# A two-helix minibinder on a phage connector protein

The starting design was a 69-residue minibinder that laid two helices across strands and loops of its target, a phage gp6-like head-tail connector protein from Sphingobium. All structures and outcomes here were computed, not measured in the lab.

Target sequence: MKTTLTRDNTFLAISVEQAKLWCRIDADEEDELIEGLIRTAQEAAENYTNRAIVPVEVEIELDEGCKRFTLPISPVSSVTKVELLDAEGVREPLSDPDSYWVLLRDTGAVLTLSGQIRGSRTLVVTCDAGYADPEAIPAPIKQAIAVHVGSFYAGREGQDTAEATFRTLLNPYRVGGL

Starting binder: HSEKERQRRQLRKEIADQKELIDLHIPDLAELMQRADSPADRKQVKKGKKNLPAMFAELAKLYAELAAV

Co-folded model of the target and the binder:
Amino acid sequence: MKTTLTRDNTFLAISVEQAKLWCRIDADEEDELIEGLIRTAQEAAENYTNRAIVPVEVEIELDEGCKRFTLPISPVSSVTKVELLDAEGVREPLSDPDSYWVLLRDTGAVLTLSGQIRGSRTLVVTCDAGYADPEAIPAPIKQAIAVHVGSFYAGREGQDTAEATFRTLLNPYRVGGL
Amino acid sequence: HSEKERQRRQLRKEIADQKELIDLHIPDLAELMQRADSPADRKQVKKGKKNLPAMFAELAKLYAELAAV
């Protein structure tokens, strides 16, 4: 199984202005620094929870013979394309909407084919994962991001307390990978 | 002779696989039907209900192919 991820590198889970307000940062000339800290906090939150938070397009090449599959990323907002890949690298879309079905869950998505696939062909599934916009992100996740930003902005002082707060806010959102 | 037996084994495997797909689809569809709260969920229920006859039709086709070997 091969997975390719294309992240929206411009996405901010909280705005620079929200980060300044929550962290009590009074500087006007540090917006690019704060933006970078937000992106770092987003990655830390994704790693801790095993969730996509930043919008991401995911392409998954399944193993040969796979006909029902749980996508290894959550949340999934949609499966946008399902294709058959042959040995020569040629892709043919499954254009018949009755060829497969998708069950969306908060903890993942399950794709099921309606029938058998013959020949040496594999499925390639493309989906959108993460939260489509910042308003869709749970408030505790945004708060954890703000805590992380404030900790790094202030430097080393208070980092142990901030790390504990960060994990406490994120623990309810952790997806099984343990 | 041995080619026909190889064909029968492959078809029996496909039939078993198709039965398993149906057996897994039914509880997934039932789960979605129990929770369907949004227009998106209801659309997925409609599609899942439509896919079930398609899966049984594929199973019937596989049995017909096995009988023809």
């Amino acid at each position: 199984m091969k997975t390719t991820l294309t992240r929206d590198n411009t996405f901010l889970a909280i705005s620079v202005e929200q980060a300044k307000l929550w962290c009590r940062i009074d500087a006007d000339e540090e917006d690019e620094l704060i933006e970078g800290l937000i992106r770092t906090a987003q990655e830390a939150a994704e790693n801790y929870t095993n969730r996509a938070i930043v919008p991401v397009e995911v392409e998954i090449e399944l193993d040969e013979g796979c006909k029902r599959f749980t996508l290894p990323i959550s949340p999934v907002s949609s499966v946008t394309k399902v294709e058959l890949l042959d040995a020569e690298g040629v892709r043919e879309p499954l254009s018949d909407p009755d060829s497969y079905w998708v069950l969306l869950r908060d903890t993942g998505a399950v794709l099921t084919l309606s029938g058998q696939i013959r020949g040496s062909r594999t499925l390639v599934v493309t989906c959108d994962a993460g939260y489509a916009d910042p308003e869709a992100i749970p408030a505790p996740i945004k708060q954890a991001i703000a805590v992380h930003v404030g900790s790094f902005y202030a430097g080393r002082e208070g980092q142990d307390t901030a790390e504990a707060t960060f994990r406490t806010l994120l623990n309810p959102y952790r997806v099984g990978g343990l | 002779h041995s080619e026909k037996e190889r064909q029968r084994r492959q078809l029996r495997k496909e039939i078993a696989d198709q039965k398993e797909l149906i057996d897994l689809h039914i509880p997934d569809l039932a789960e979605l039907m129990q929770r369907a709260d949004s227009p998106a969920d209801r659309k997925q229920v409609k599609k899942g209900k439509k896919n079930l006859p398609a899966m049984f039709a594929e199973l019937a086709k596989l049995y017909a192919e096995l009988a023809a070997v």

On helix 1, the binder's H25, D28, L29 and L32 gathered around target W101, while D28 also formed salt bridges with target R68 and R105. Helix 2 met W101 too, then ran along the target loops carrying D98 and S114. Each mutant was built from the best design so far, the incumbent, and compared with it.

## Helix 1 and the target's basic residues

L21E/H25L/R35K made predicted binding far weaker. In the starting design, L21 had rested against target K67, H25 against target W101, and R35 had hydrogen-bonded to the backbone of target L104. The mutant could not be placed reliably, and no single mutation could be blamed.

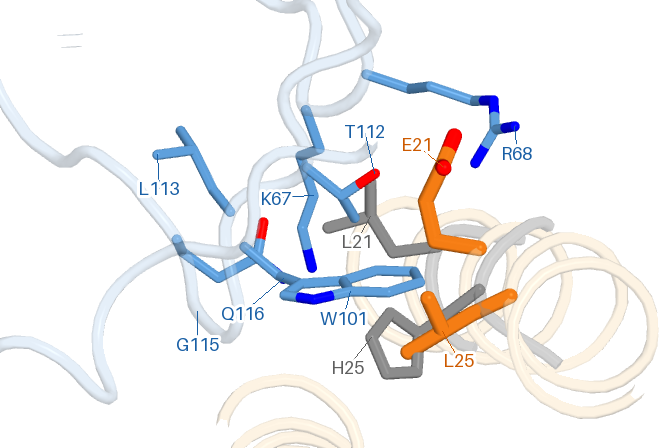
L21E and H25L near target K67 and W101, with old side chains in gray, new ones in orange and target residues in blue. The close-ups each come from a single predicted structure, whose polar contacts are dashed; only those that persist from model to model count as bonds in the text.

L11M/D28V/E58L came out far behind in the prediction, with no dependable binding geometry. L11 had only grazed target R118, and E58 had leaned on target G115. Valine cannot make D28's salt bridges, a plausible cause that this triple mutant did not isolate.

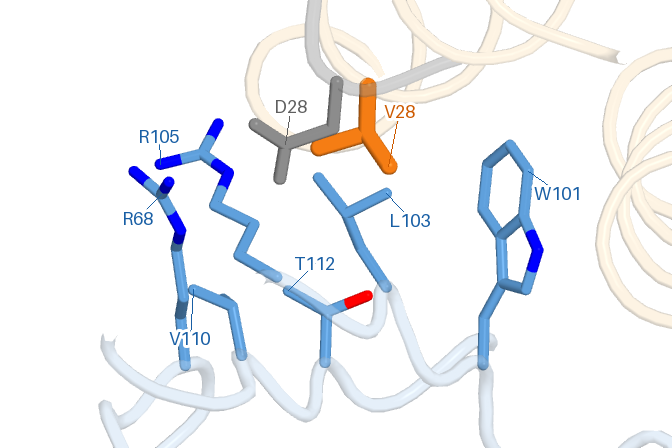
D28V among target R68, W101, L103 and R105.

E14D left predicted affinity about the same. The shorter acid still touched target Q116 but lost its packing and salt bridge with target R118, which now lay near the binder's like-charged K61. That bridge appeared dispensable, and the starting design remained the incumbent.

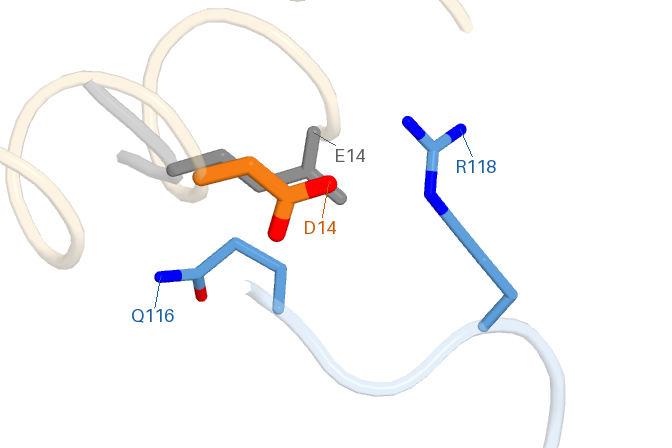
E14D beside target Q116 and R118.

## Around target W101 and K67

L21N/L29I/K46E outperformed the starting design in silico and became the incumbent. N21 stayed against target K67, and its amide added a hydrogen bond to the backbone of target L113, something leucine's side chain cannot do. I29 kept the contact with target W101, while position 46 had no lasting partner before or after.

Elsewhere, binder Q18 switched its hydrogen bond from target Q116 to K67, and binder Q44 gained packing against target W101 and a bond to the V102 backbone. The salt bridge from binder D17 to target K67 disappeared, as did the packing of binder K50 against target D98.

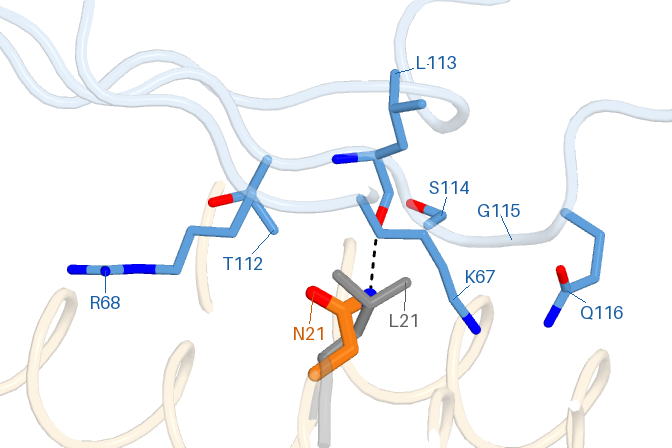
L21N near target K67 and L113.

Q44N was predicted to stabilize the complex and was carried forward. Asparagine kept glutamine's contacts with target W101 and V102 and added another hydrogen bond to W101. An amide on a shorter stalk seemed to fit this spot better, even though binder N51 lost its bond to target S114.

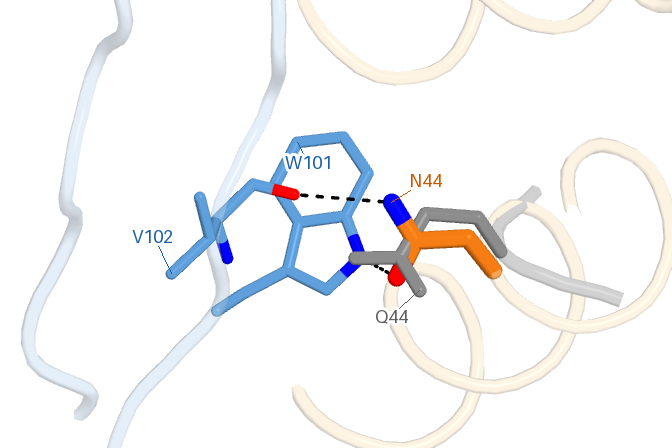
Q44N beside target W101 and V102.

With the reversion I29L, predicted affinity was lower, so isoleucine stayed. Both isomers lay against target W101, and the contacts did not explain the difference. The result did suggest that L29I had contributed to the earlier triple mutant's gain.

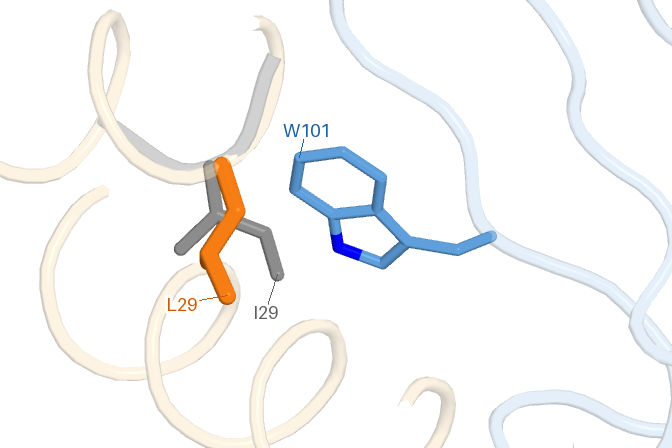
I29L against target W101.

## The S114 loop and the neighboring strands

E58P underperformed the incumbent in silico. Proline still touched target G115, and binder N51 even gained hydrogen bonds to target S114 and the D98 backbone. The cost may have arisen within helix 2, since proline lacks the backbone NH that helical hydrogen bonding requires.

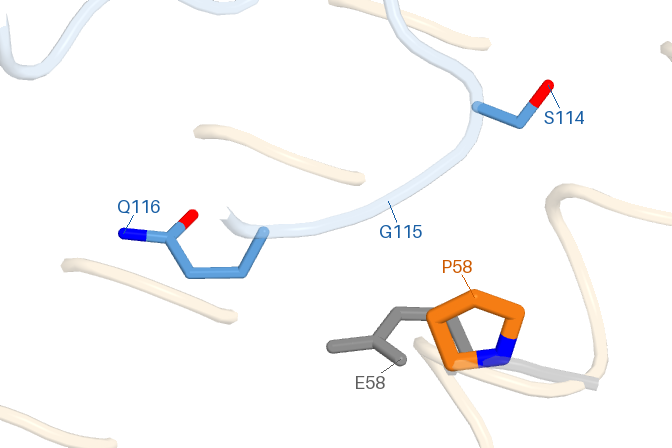
E58P near target S114, G115 and Q116.

Q18L was predicted to destabilize the complex severely. Glutamine had hydrogen-bonded to target K67 and the backbone of target S114. Leucine is similar in size but cannot make either side-chain bond, which may be why the mutant found no convincing placement.

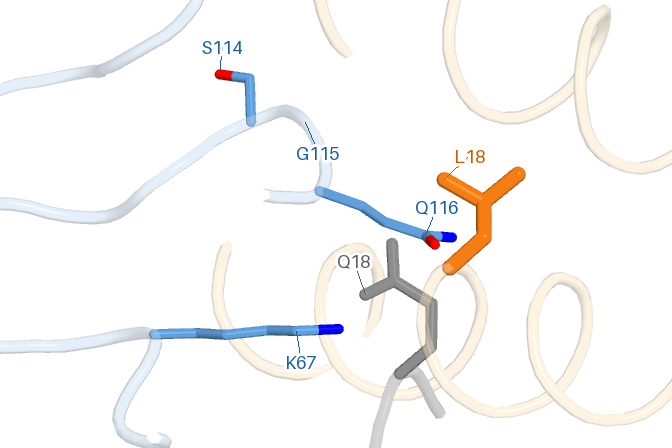
Q18L beside target K67 and S114.

For N21P/D28A/K47Q, predicted binding was much weaker, and the binder's position was uncertain. The mutations removed the amide that bonded to target L113, the acid that paired with target R68 and R105, and the lysine that reached the backbone of target P97 and Y100. They also put a proline into helix 1. Any of these could have mattered.

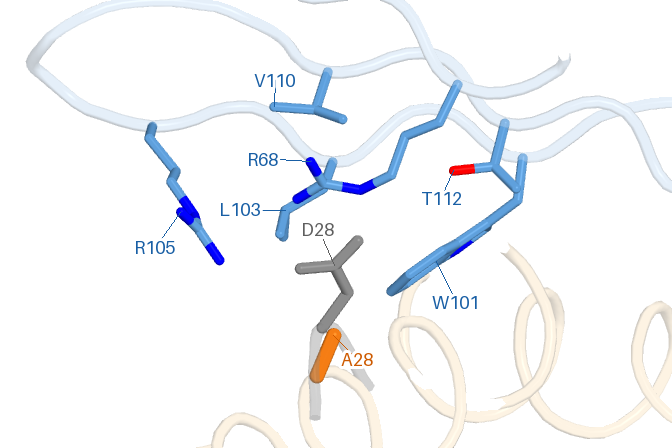
D28A among target R68, W101, L103 and R105.

E58L alone finished about level with the incumbent in the prediction and was not kept. Leucine touched target Q116 as well as G115, while binder E14 lost its packing against Q116 and binder Q18 its bond to target S114. This tolerance, though seen in a newer background, pointed away from E58L as the problem in L11M/D28V/E58L.

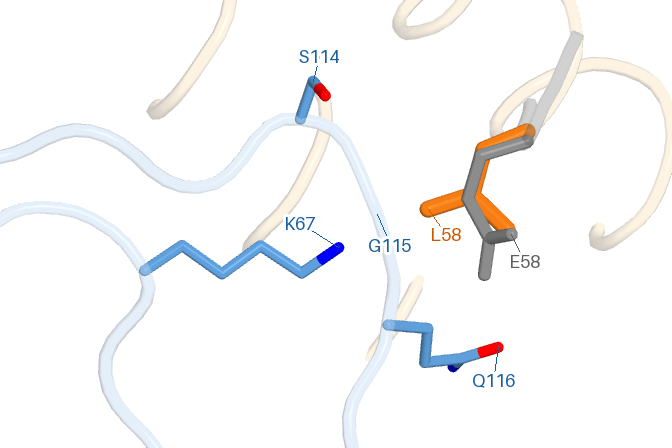
E58L beside target G115 and Q116.

D17I/Q18D/D28Y fell far behind in the prediction and gave no trustworthy arrangement. D17 had only brushed target K67, so the other mutations were likelier causes. Aspartate at 18 shortened the reach toward target K67 and S114 and removed a hydrogen-bond donor, while tyrosine at 28 put a bulky neutral ring where an acid had met the target's arginines.

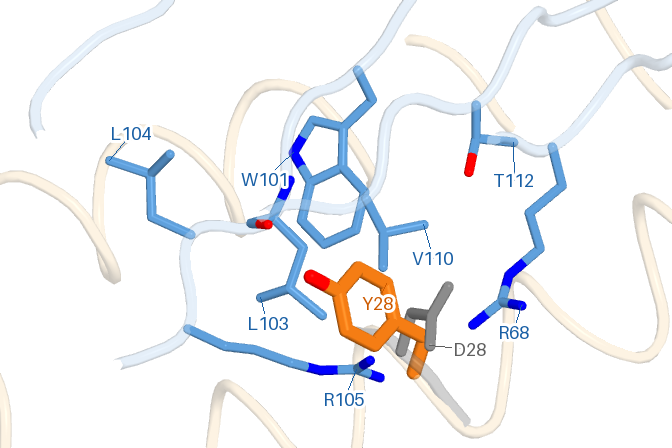
D28Y, overlaid on the earlier design's pose, near target R68, W101 and R105.

## The target's loops and the edge of W101

Predicted affinity was higher for D41E/N51V/P53V, which became the incumbent. N51 had touched target D98 and hydrogen-bonded to the backbone of target Y100. Valine gave up that bond but nestled against target D98, W101 and S114. Binder K47 also lost its bond to Y100, and binder E14 its packing against target Q116.

Positions 41 and 53 made no sustained target contact in either design. Better nonpolar packing at 51 and a steadier helix without P53 were both reasonable explanations, but the mutations were not tested separately.

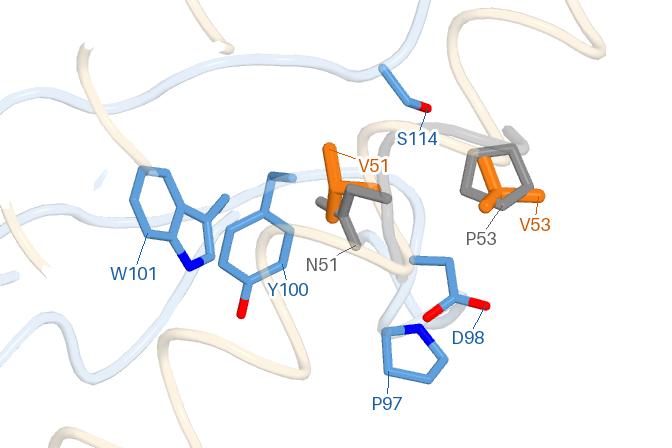
N51V and P53V with target D98, Y100, W101 and S114.

E14D/D17M/A54V made little difference to predicted binding, and the incumbent stood. All three positions had only skimmed the target. Afterward, D14 hydrogen-bonded to target Q116 and V54 rested against target S114, while M17 remained marginal. Extra contacts at the rim brought no clear net benefit.

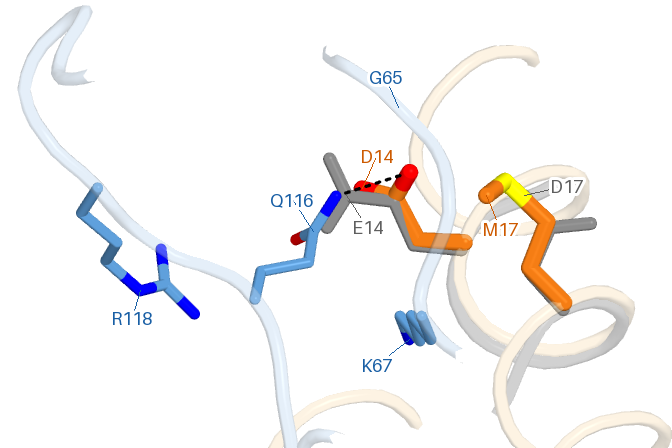
E14D and D17M near target G65, K67, Q116 and R118.

N21L/A40G/V51F roughly matched the incumbent in silico and was not adopted. L21 traded the hydrogen bond to target L113 for packing against target R68 and T112, and position 40 stayed out of the interface. The large F51 ring left target D98 but spread across P97, Y100, W101 and T112 through S114. Meanwhile, binder K47 left target W101 and formed a salt bridge with target D96, and binder M55 lost contact with S114. Gains and losses may have cancelled.

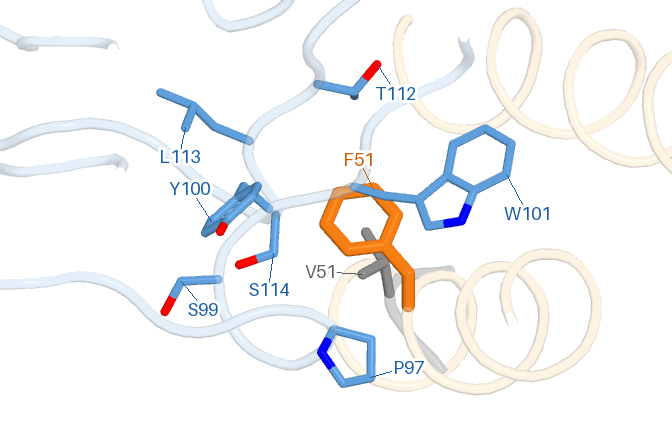
V51F among target P97, Y100, W101 and S114.

## Between target R68 and R105

D28T sharply lowered predicted affinity, leaving no reliable docked structure. Aspartate had sat against target W101 and L103 while bridging to both arginines. Threonine is small and polar but uncharged and branched. Mutants carrying valine, alanine or tyrosine here had also fallen far behind, and this single mutation supported lost charge as a shared cause.

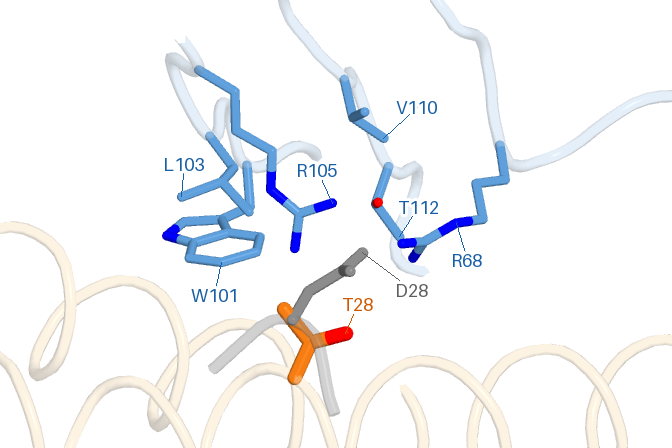
D28T among target R68, W101, L103 and R105.

## What this target wants from a binder

The best design carried L21N/L29I/D41E/Q44N/K46E/N51V/P53V, and its predicted binding was far stronger than the starting design's, with a confidently modelled interface.

Final binder: HSEKERQRRQLRKEIADQKENIDLHIPDIAELMQRADSPAERKNVEKGKKVLVAMFAELAKLYAELAAV

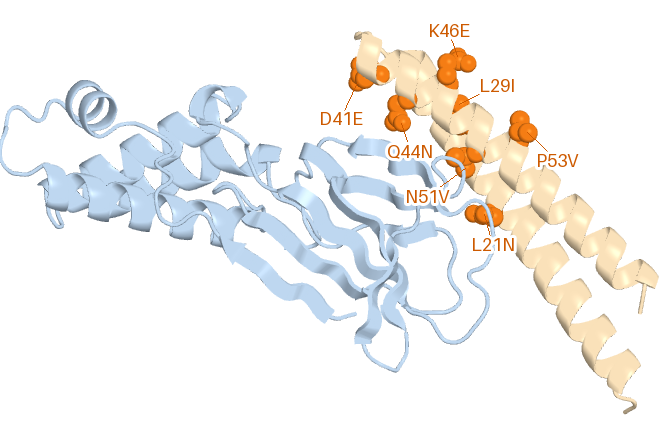
The whole final complex, with the target in pale blue, the binder in pale orange and side chains that differ from the start as orange spheres.

The predictions favored aspartate at binder position 28, paired with target R68 and R105, and glutamine at 18, bonded to target K67 and the S114 backbone. Around target W101, they preferred isoleucine to leucine at 29 and asparagine to glutamine at 44, alongside the binder's H25, L32 and K47. Asparagine at 21 and valine at 51 belonged to successful combinations, although a mutant with leucine and phenylalanine there did about as well.

Binder positions 14, 17 and 54 looked more forgiving, and 58 accepted leucine. The changes to avoid, by these predictions, were an uncharged residue at 28, a nonpolar replacement for the amide at 18, and proline at 58 in helix 2.